# Reshaping a Nanobody Interface with Profilin

The starting design was a 119-residue nanobody modelled against profilin, an actin-binding protein, from Rhabditomorpha.

Target sequence: MSGWDAYINTITGASPAIKRAAIVDGTSGAVWARTQDANTFSATEAELKKFVSLFDNLSDVPAQGADLEDVHYIVPRTEENLIFGKKDKSGFFAAKTKSAVLIAVYEGENQVSAQVRASVEKLAKYLESIGY

Starting nanobody, numbered sequentially along the chain: QVQLQESGGGLVQAGGSLRLSCAASGITSSTPAMAWYRQTPGKQRERIAIIINAGHPQYVDSVKGRFTISRDDAKNTMYLQMNSLIPEDTAVYYCNLDRLKNLDPEDFWGRGTQVTVSS

Structure prediction before any mutation:
């Protein structure tokens, strides 16, 4: 198990609500690690390249939404280095660091989504603190 | 318990090369980030290279293209290949291991190895 896979295990283990996750290159969208097997994060690299480019113009993202795994999400708002999307009772949080974007796809609302966000931001802050 | 031991430091002429090694023992759980830092007298310790696995190393600008970080996970050993050395590279080089348990970071340091680059 490589080091990047260990961070995927850390974030999915932080909450049972987090179903899939990935860490991708912040510019190209190339996958560094992702959940696999029964919970494969299935976004293509072409989709991820488009997805990470959303961070280039955060103010435009709410108008267009975001696509991951061929699922379209509504993006209610963005924050510095953070995009989050919603569909039904599911959502995602994507946090950008210096080098990467951390994506977590979760199920749940309200308090569950707040806890997922906190976990995603904590891992992103950690990766930033060690130079990523 | 995690222990780190650097080797490979020494005196080298400018333009020369050195390869540093860091052997890690006592790693039982999460996969760590491993890094090289260096420190000159009177300055803060600087992270110069970091690697999580065999891919995606990160470097500070002052060493890009001259230094290469790598690791052999089967041996729990990290390396720093230092080429085209200049006197400004003179420093104590430290191996660092950082691991994350339940989103709480913990880091470990080696004792350091001196690299001296003569003109």
């Amino acid at each position: 198990m490589s080091g990047w896979d260990a961070y995927i295990n850390t974030i999915t283990g932080a909450s049972p609500a987090i179903k899939r996750a990935a860490i991708v290159d912040g510019t190209s969208g190339a996958v560094w690690a992702r959940t696999q097997d029964a919970n494969t994060f299935s976004a293509t690299e072409a989709e991820l390249k488009k997805f990470v480019s959303l961070f280039d113009n955060l103010s435009d993202v709410p108008a267009q939404g975001a696509d991951l795994e061929d699922v379209h999400y509504i993006v209610p708002r963005t924050e510095e280095n953070l995009i989050f999307g919603k569909k039904d009772k599911s959502g995602f949080f994507a946090a950008k660091t210096k080098s990467a974007v951390l994506i977590a796809v979760y199920e749940g609302e309200n308090q569950v989504s707040a806890q997922v966000r906190a976990s995603v931001e904590k891992l992103a802050k950690y990766l930033e603190s060690i130079g990523y | 318990q995690v222990q780190l031991q650097e080797s490979g430091g020494g005196l080298v002429q400018a333009g020369g090369s050195l390869r540093l090694s860091c052997a890690a023992s006592g790693i039982t759980s999460s996969t760590p980030a491993m890094a090289w830092y260096r420190q000159t007298p009177g300055k803060q310790r600087e992270r110069i290279a970091i690697i999580i696995n065999a891919g995606h190393p990160q470097y500070v600008d002052s060493v890009k293209g001259r230094f290469t970080i790598s690791r052999d996970d089967a041996k729990n050993t990290m390396y720093l290949q230092m080429n085209s050395l200049i006197p400004e590279d003179t420093a104590v080089y430290y191996c660092n291991l950082d691991r994350l348990k339940n989103l709480d970071p913990e880091d470990f340091w080696g004792r350091g190895t001196q690299v001296t680059v003569s003109s």

The nanobody's CDR1 loop lay against profilin's N-terminus. In CDR2, Ile50, Ile52, His56 and Gln58 surrounded the target's C-terminal Tyr132, with His56 also reaching target Trp32. CDR3 covered the terminal helices, including target Tyr7, Lys122 and Tyr126, while framework Arg47 met target Ile130.

All structures were computed rather than measured, and every verdict on binding came from a predicted score for the interface. Each mutant was compared with the reference, the best design up to that point. All changes were in the binder.

## The terminal helices and the Tyr132 region

The first mutant changed asparagine 53 to aspartate and leucine 103 to tryptophan, and was superior by the score. Asp53 added a hydrogen bond to target Ser2. Trp103 kept leucine's contacts with target Thr10, Ser119, Lys122 and Leu123 and also reached Ala14. Either gain may have offset the loss of binder Asp104's salt bridge to target Lys122. This mutant became the reference.

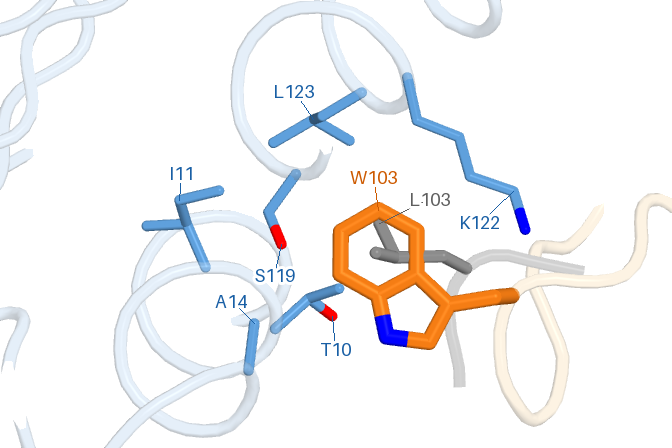
Leucine 103 to tryptophan near target Thr10, Ala14, Lys122 and Leu123, with the old side chain gray, the new one orange and target residues blue. These views use one predicted model apiece and draw its polar contacts as dashes; the text goes by what most predictions agree on, which may be fewer bonds.

Changing histidine 56 to tryptophan, proline 57 to lysine, aspartate 98 to glutamate and leucine 100 to glycine was predicted to destabilize the complex greatly. No reliable pose emerged. In the reference, His56 hydrogen-bonded to target Trp32, and Asp98 and Leu100 met target Tyr126, so both patches may have been disturbed.

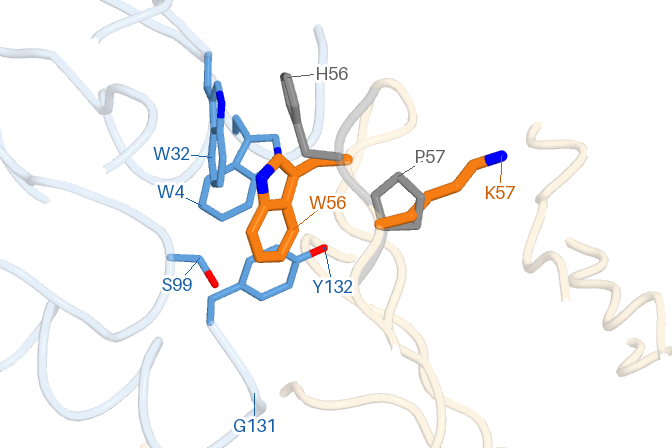
Histidine 56 to tryptophan and proline 57 to lysine, overlaid on the reference pose near target Trp4, Trp32 and Tyr132.

A mutant with glutamine 58 to phenylalanine and aspartate 98 to tryptophan was far inferior by the score and could not be placed with confidence. The original side chains had hydrogen-bonded to target Ser99 and Tyr126, respectively, and bulky rings may have fitted those sites poorly.

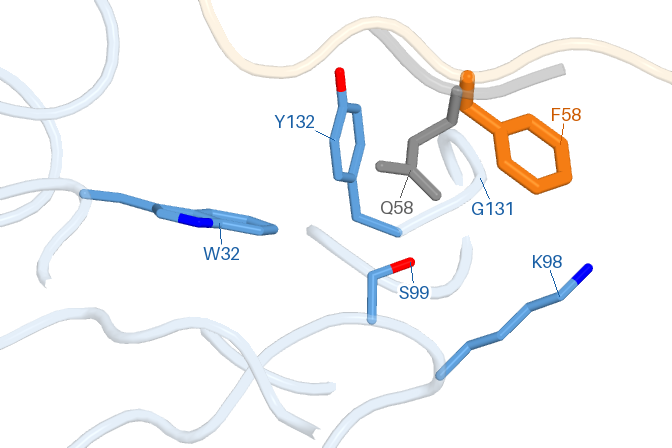
Glutamine 58 to phenylalanine near target Ser99, Gly131 and Tyr132.

Threonine 31 to histidine with aspartate 53 to leucine was predicted to destabilize the complex. His31 rested on target Gly3 as threonine had. Leu53, however, could not replace aspartate's hydrogen bond to target Ser2 and only grazed the N-terminus, a plausible source of the decline.

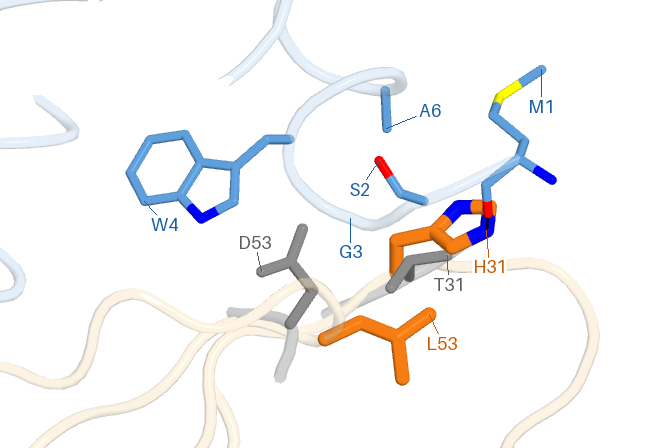
Threonine 31 to histidine and aspartate 53 to leucine near target Met1, Ser2 and Gly3.

The next mutant combined isoleucine 50 to phenylalanine, aspartate 53 to isoleucine, histidine 56 to tyrosine and leucine 100 to methionine. It was far inferior by the score, with no dependable pose. Two larger rings beside target Tyr132 might have crowded the site, though no single change could be blamed.

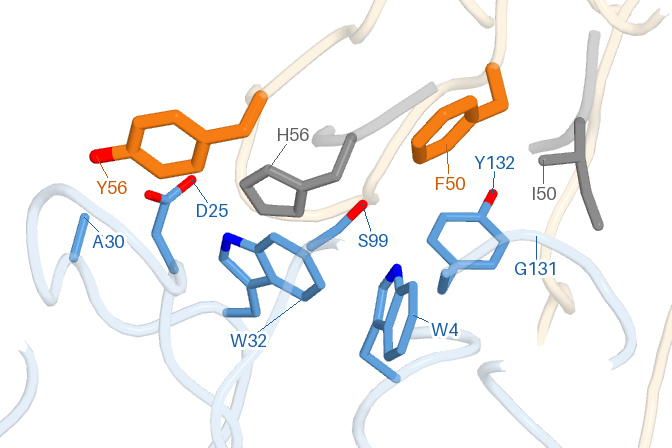
Isoleucine 50 to phenylalanine and histidine 56 to tyrosine near target Trp32 and Tyr132.

## Around Tyr7, Tyr126 and the N-terminus

Arginine 99 to methionine with tryptophan 103 to leucine was inferior by the score. Residue 99 only brushed target Tyr126 in either form. Leu103 gave up target Ala14 and binder Asp98 left target Ile130, but the Asp104 salt bridge returned and Asp53 hydrogen-bonded to target Trp4. These mixed shifts did not clearly explain the result.

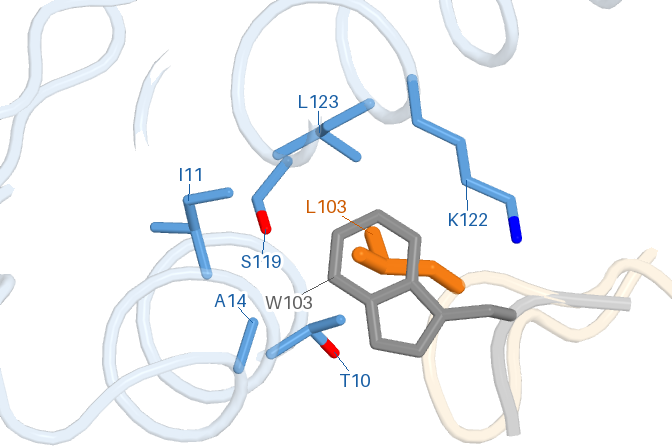
Tryptophan 103 to leucine near target Thr10, Ala14, Lys122 and Leu123.

Changing proline 32 to tyrosine and arginine 99 to glutamine was predicted to stabilize the complex. Pro32 had made no steady contact, whereas Tyr32 hydrogen-bonded through its backbone to target Tyr7. Removing proline frees a backbone NH and relaxes the loop, which may have helped. Gln99 stayed marginal to target Tyr126, and both changes entered the reference.

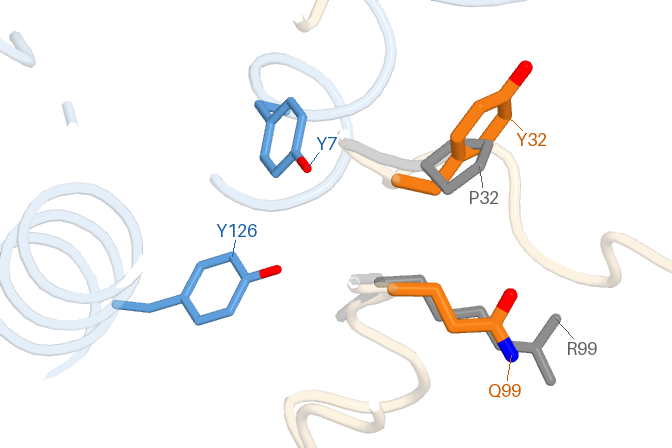
Proline 32 to tyrosine and arginine 99 to glutamine near target Tyr7 and Tyr126.

Serine 30 to proline, tyrosine 32 to isoleucine, aspartate 53 to tryptophan and aspartate 98 to lysine together gave a mutant inferior by the score. Pro30 met target Ala6, Ile32 lay against target Tyr7 and Tyr126, and Trp53 spread across the N-terminus. The hydrogen bonds from positions 32 and 98 to those tyrosines disappeared, however, perhaps outweighing the added packing.

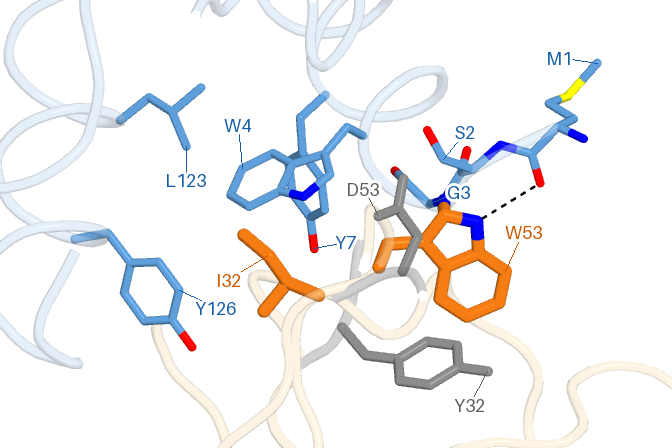
Tyrosine 32 to isoleucine and aspartate 53 to tryptophan near target Ser2, Trp4, Tyr7 and Tyr126.

## The CDR2 and CDR3 faces

A large destabilization was predicted for isoleucine 52 to valine, histidine 56 to isoleucine, proline 57 to phenylalanine and proline 105 to leucine. The model found no convincing pose. Ile52 had nestled among target Gly3, Trp4, Tyr7 and Tyr132, a space valine might underfill, and isoleucine at 56 could not reproduce histidine's side-chain hydrogen bond.

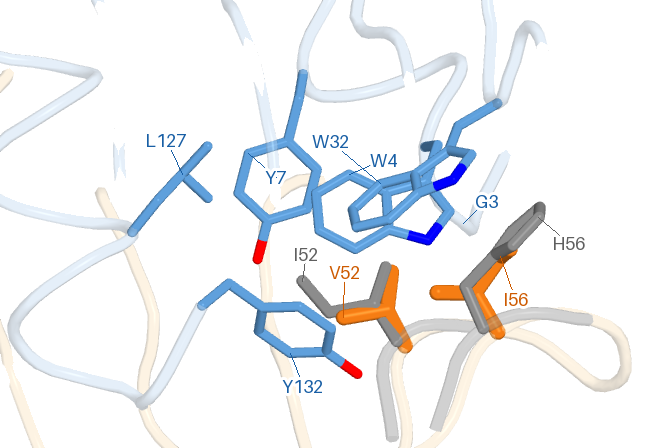
Isoleucine 52 to valine and histidine 56 to isoleucine near target Trp4, Tyr7, Trp32 and Tyr132.

Proline 57 to tyrosine with tryptophan 103 to tyrosine was far inferior by the score. New hydrogen bonds linked Tyr57 to target Tyr132, and Tyr103 to target Thr10 and Lys122. Yet binder Ile50 lost its packing against target Gly131 and Tyr132, and Arg47 against Ile130, suggesting a poorer fit at the C-terminus.

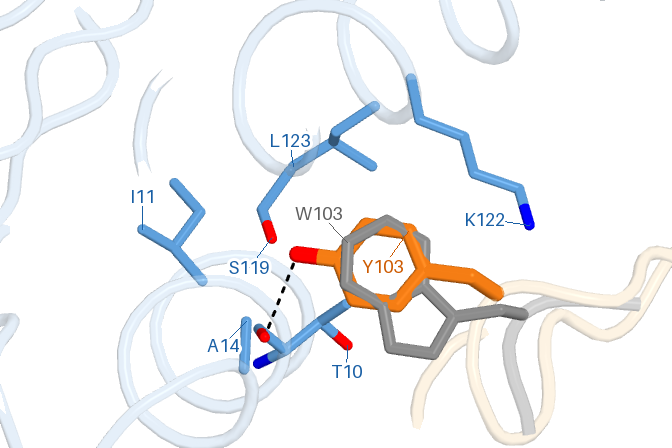
Tryptophan 103 to tyrosine near target Thr10, Ala14 and Lys122.

Changing proline 57 to alanine and leucine 100 to valine was predicted to destabilize the complex severely. The contacts explained little: Ala57 still skimmed target Tyr132 and Val100 still met target Tyr126, although binder Ile50 lost target Gly131. Proline's rigidity or leucine's reach may have mattered.

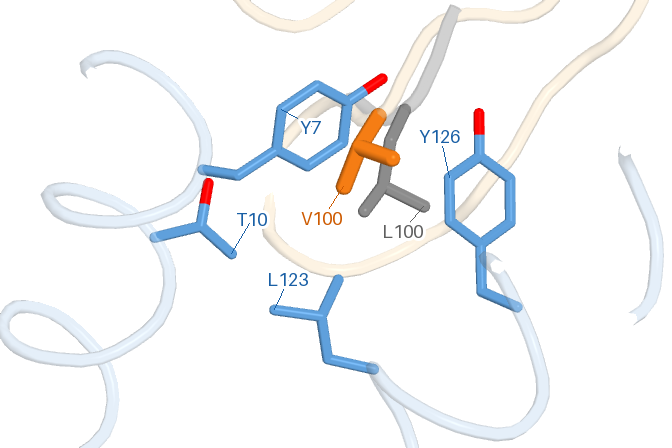
Leucine 100 to valine near target Tyr7, Leu123 and Tyr126.

Isoleucine 50 to leucine, glutamine 58 to leucine, leucine 100 to valine and tryptophan 103 to serine produced a mutant far inferior by the score. Ser103 hydrogen-bonded through its backbone to target Lys122 but lost all of tryptophan's packing on the helices. Leu58 gained target Gly131, while binder positions 50 and 52 lost their backbone bonds to target Tyr132. Both ends of the interface thus appeared to loosen.

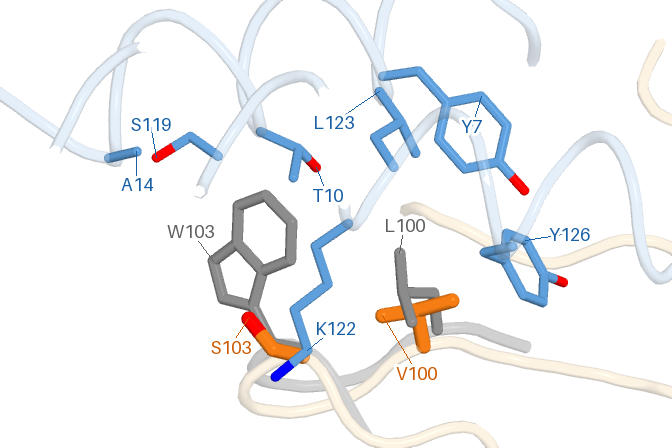
Leucine 100 to valine and tryptophan 103 to serine near target Thr10, Lys122, Leu123 and Tyr126.

Tyrosine 32 to tryptophan with isoleucine 50 to leucine was also predicted to be strongly destabilizing. The binder's new Trp32 lost the bond to target Tyr7. Leu50 lost both its packing on target Ile130 and the backbone bond to Tyr132, hinting that side-chain branching mattered there as well as hydrophobicity.

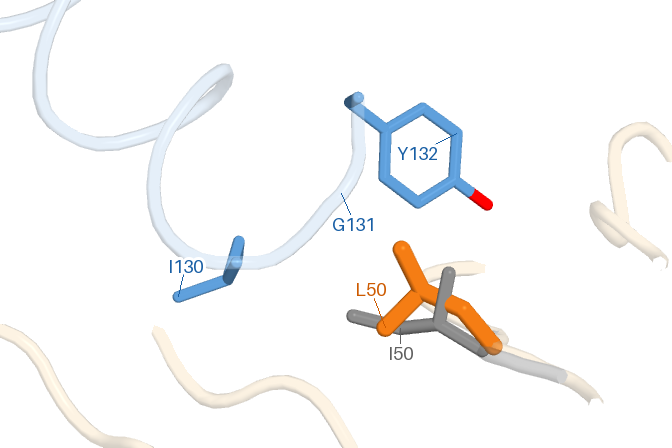
Isoleucine 50 to leucine near target Ile130, Gly131 and Tyr132.

A mutant carrying threonine 31 to alanine, glycine 55 to arginine, glutamine 58 to leucine and tryptophan 103 to leucine was superior by the score. Gly55 had lacked a steady contact, but Arg55 hydrogen-bonded to target Trp4 and the backbone of target Trp32. Leu58 added packing on target Gly131, while Ala31 and Leu103 kept their predecessors' partners. The new bonds plausibly contributed, and all four changes passed into the reference.

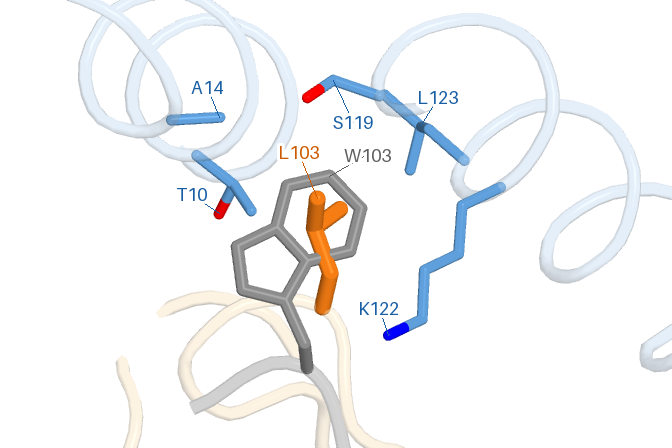
Tryptophan 103 to leucine near target Thr10, Ser119, Lys122 and Leu123.

Isoleucine 50 to lysine with aspartate 98 to histidine was predicted to destabilize the complex. Lys50 kept contact with target Ile130 and Tyr132 but brought a charge to a largely nonpolar patch. His98 lost the side-chain hydrogen bond to target Tyr126, and binder Leu103 slipped off target Thr10 and Leu123. Any of these could have contributed.

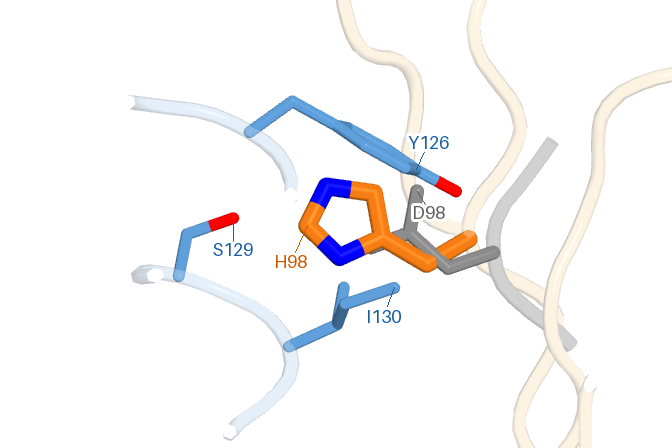
Aspartate 98 to histidine near target Tyr126, Ser129 and Ile130.

## The resulting interface

The best design was the mutant that introduced Arg55, and it was far superior to the start by the score, with a confidently predicted interface. It differed from the start at Ala31, Tyr32, Asp53, Arg55, Leu58 and Gln99.

Final sequence: QVQLQESGGGLVQAGGSLRLSCAASGITSSAYAMAWYRQTPGKQRERIAIIIDARHPLYVDSVKGRFTISRDDAKNTMYLQMNSLIPEDTAVYYCNLDQLKNLDPEDFWGRGTQVTVSS

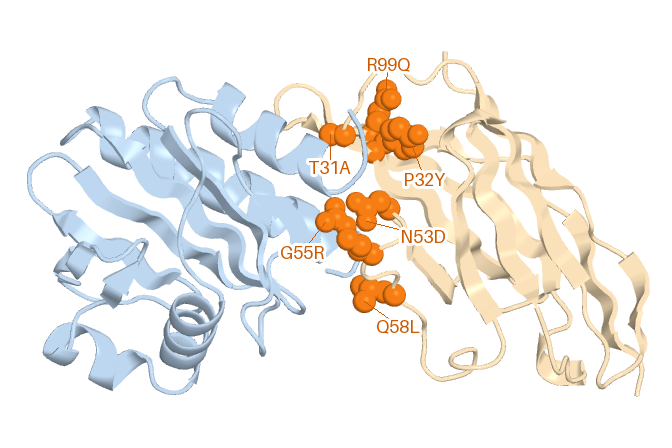
The final complex, with profilin pale blue, the nanobody pale orange and side chains that differ from the start as orange spheres.

Because changes always came in groups, preferences at individual positions remained inferences. Around profilin's Ile130 and Tyr132, the predictions favored aliphatic packing from binder Ile50, Ile52 and Leu58, supported by Arg47. Near target Trp4 and Trp32, they favored the hydrogen-bonding side chains Asp53, Arg55 and His56. Target Tyr126 was best served by a short acid at binder position 98, with Leu100 and Pro105 alongside. The helical patch around target Leu123 accepted leucine or tryptophan at position 103, and the final leucine coexisted with the salt bridge from binder Asp104 to target Lys122.

The predictions argued against shrinking position 103 to serine and against replacing binder Ile50, His56, Pro57, Asp98 or Leu100, since every mutant that did so was inferior by the score. They favored preserving that core while adding hydrogen bonds from previously unengaged positions such as 32 and 55.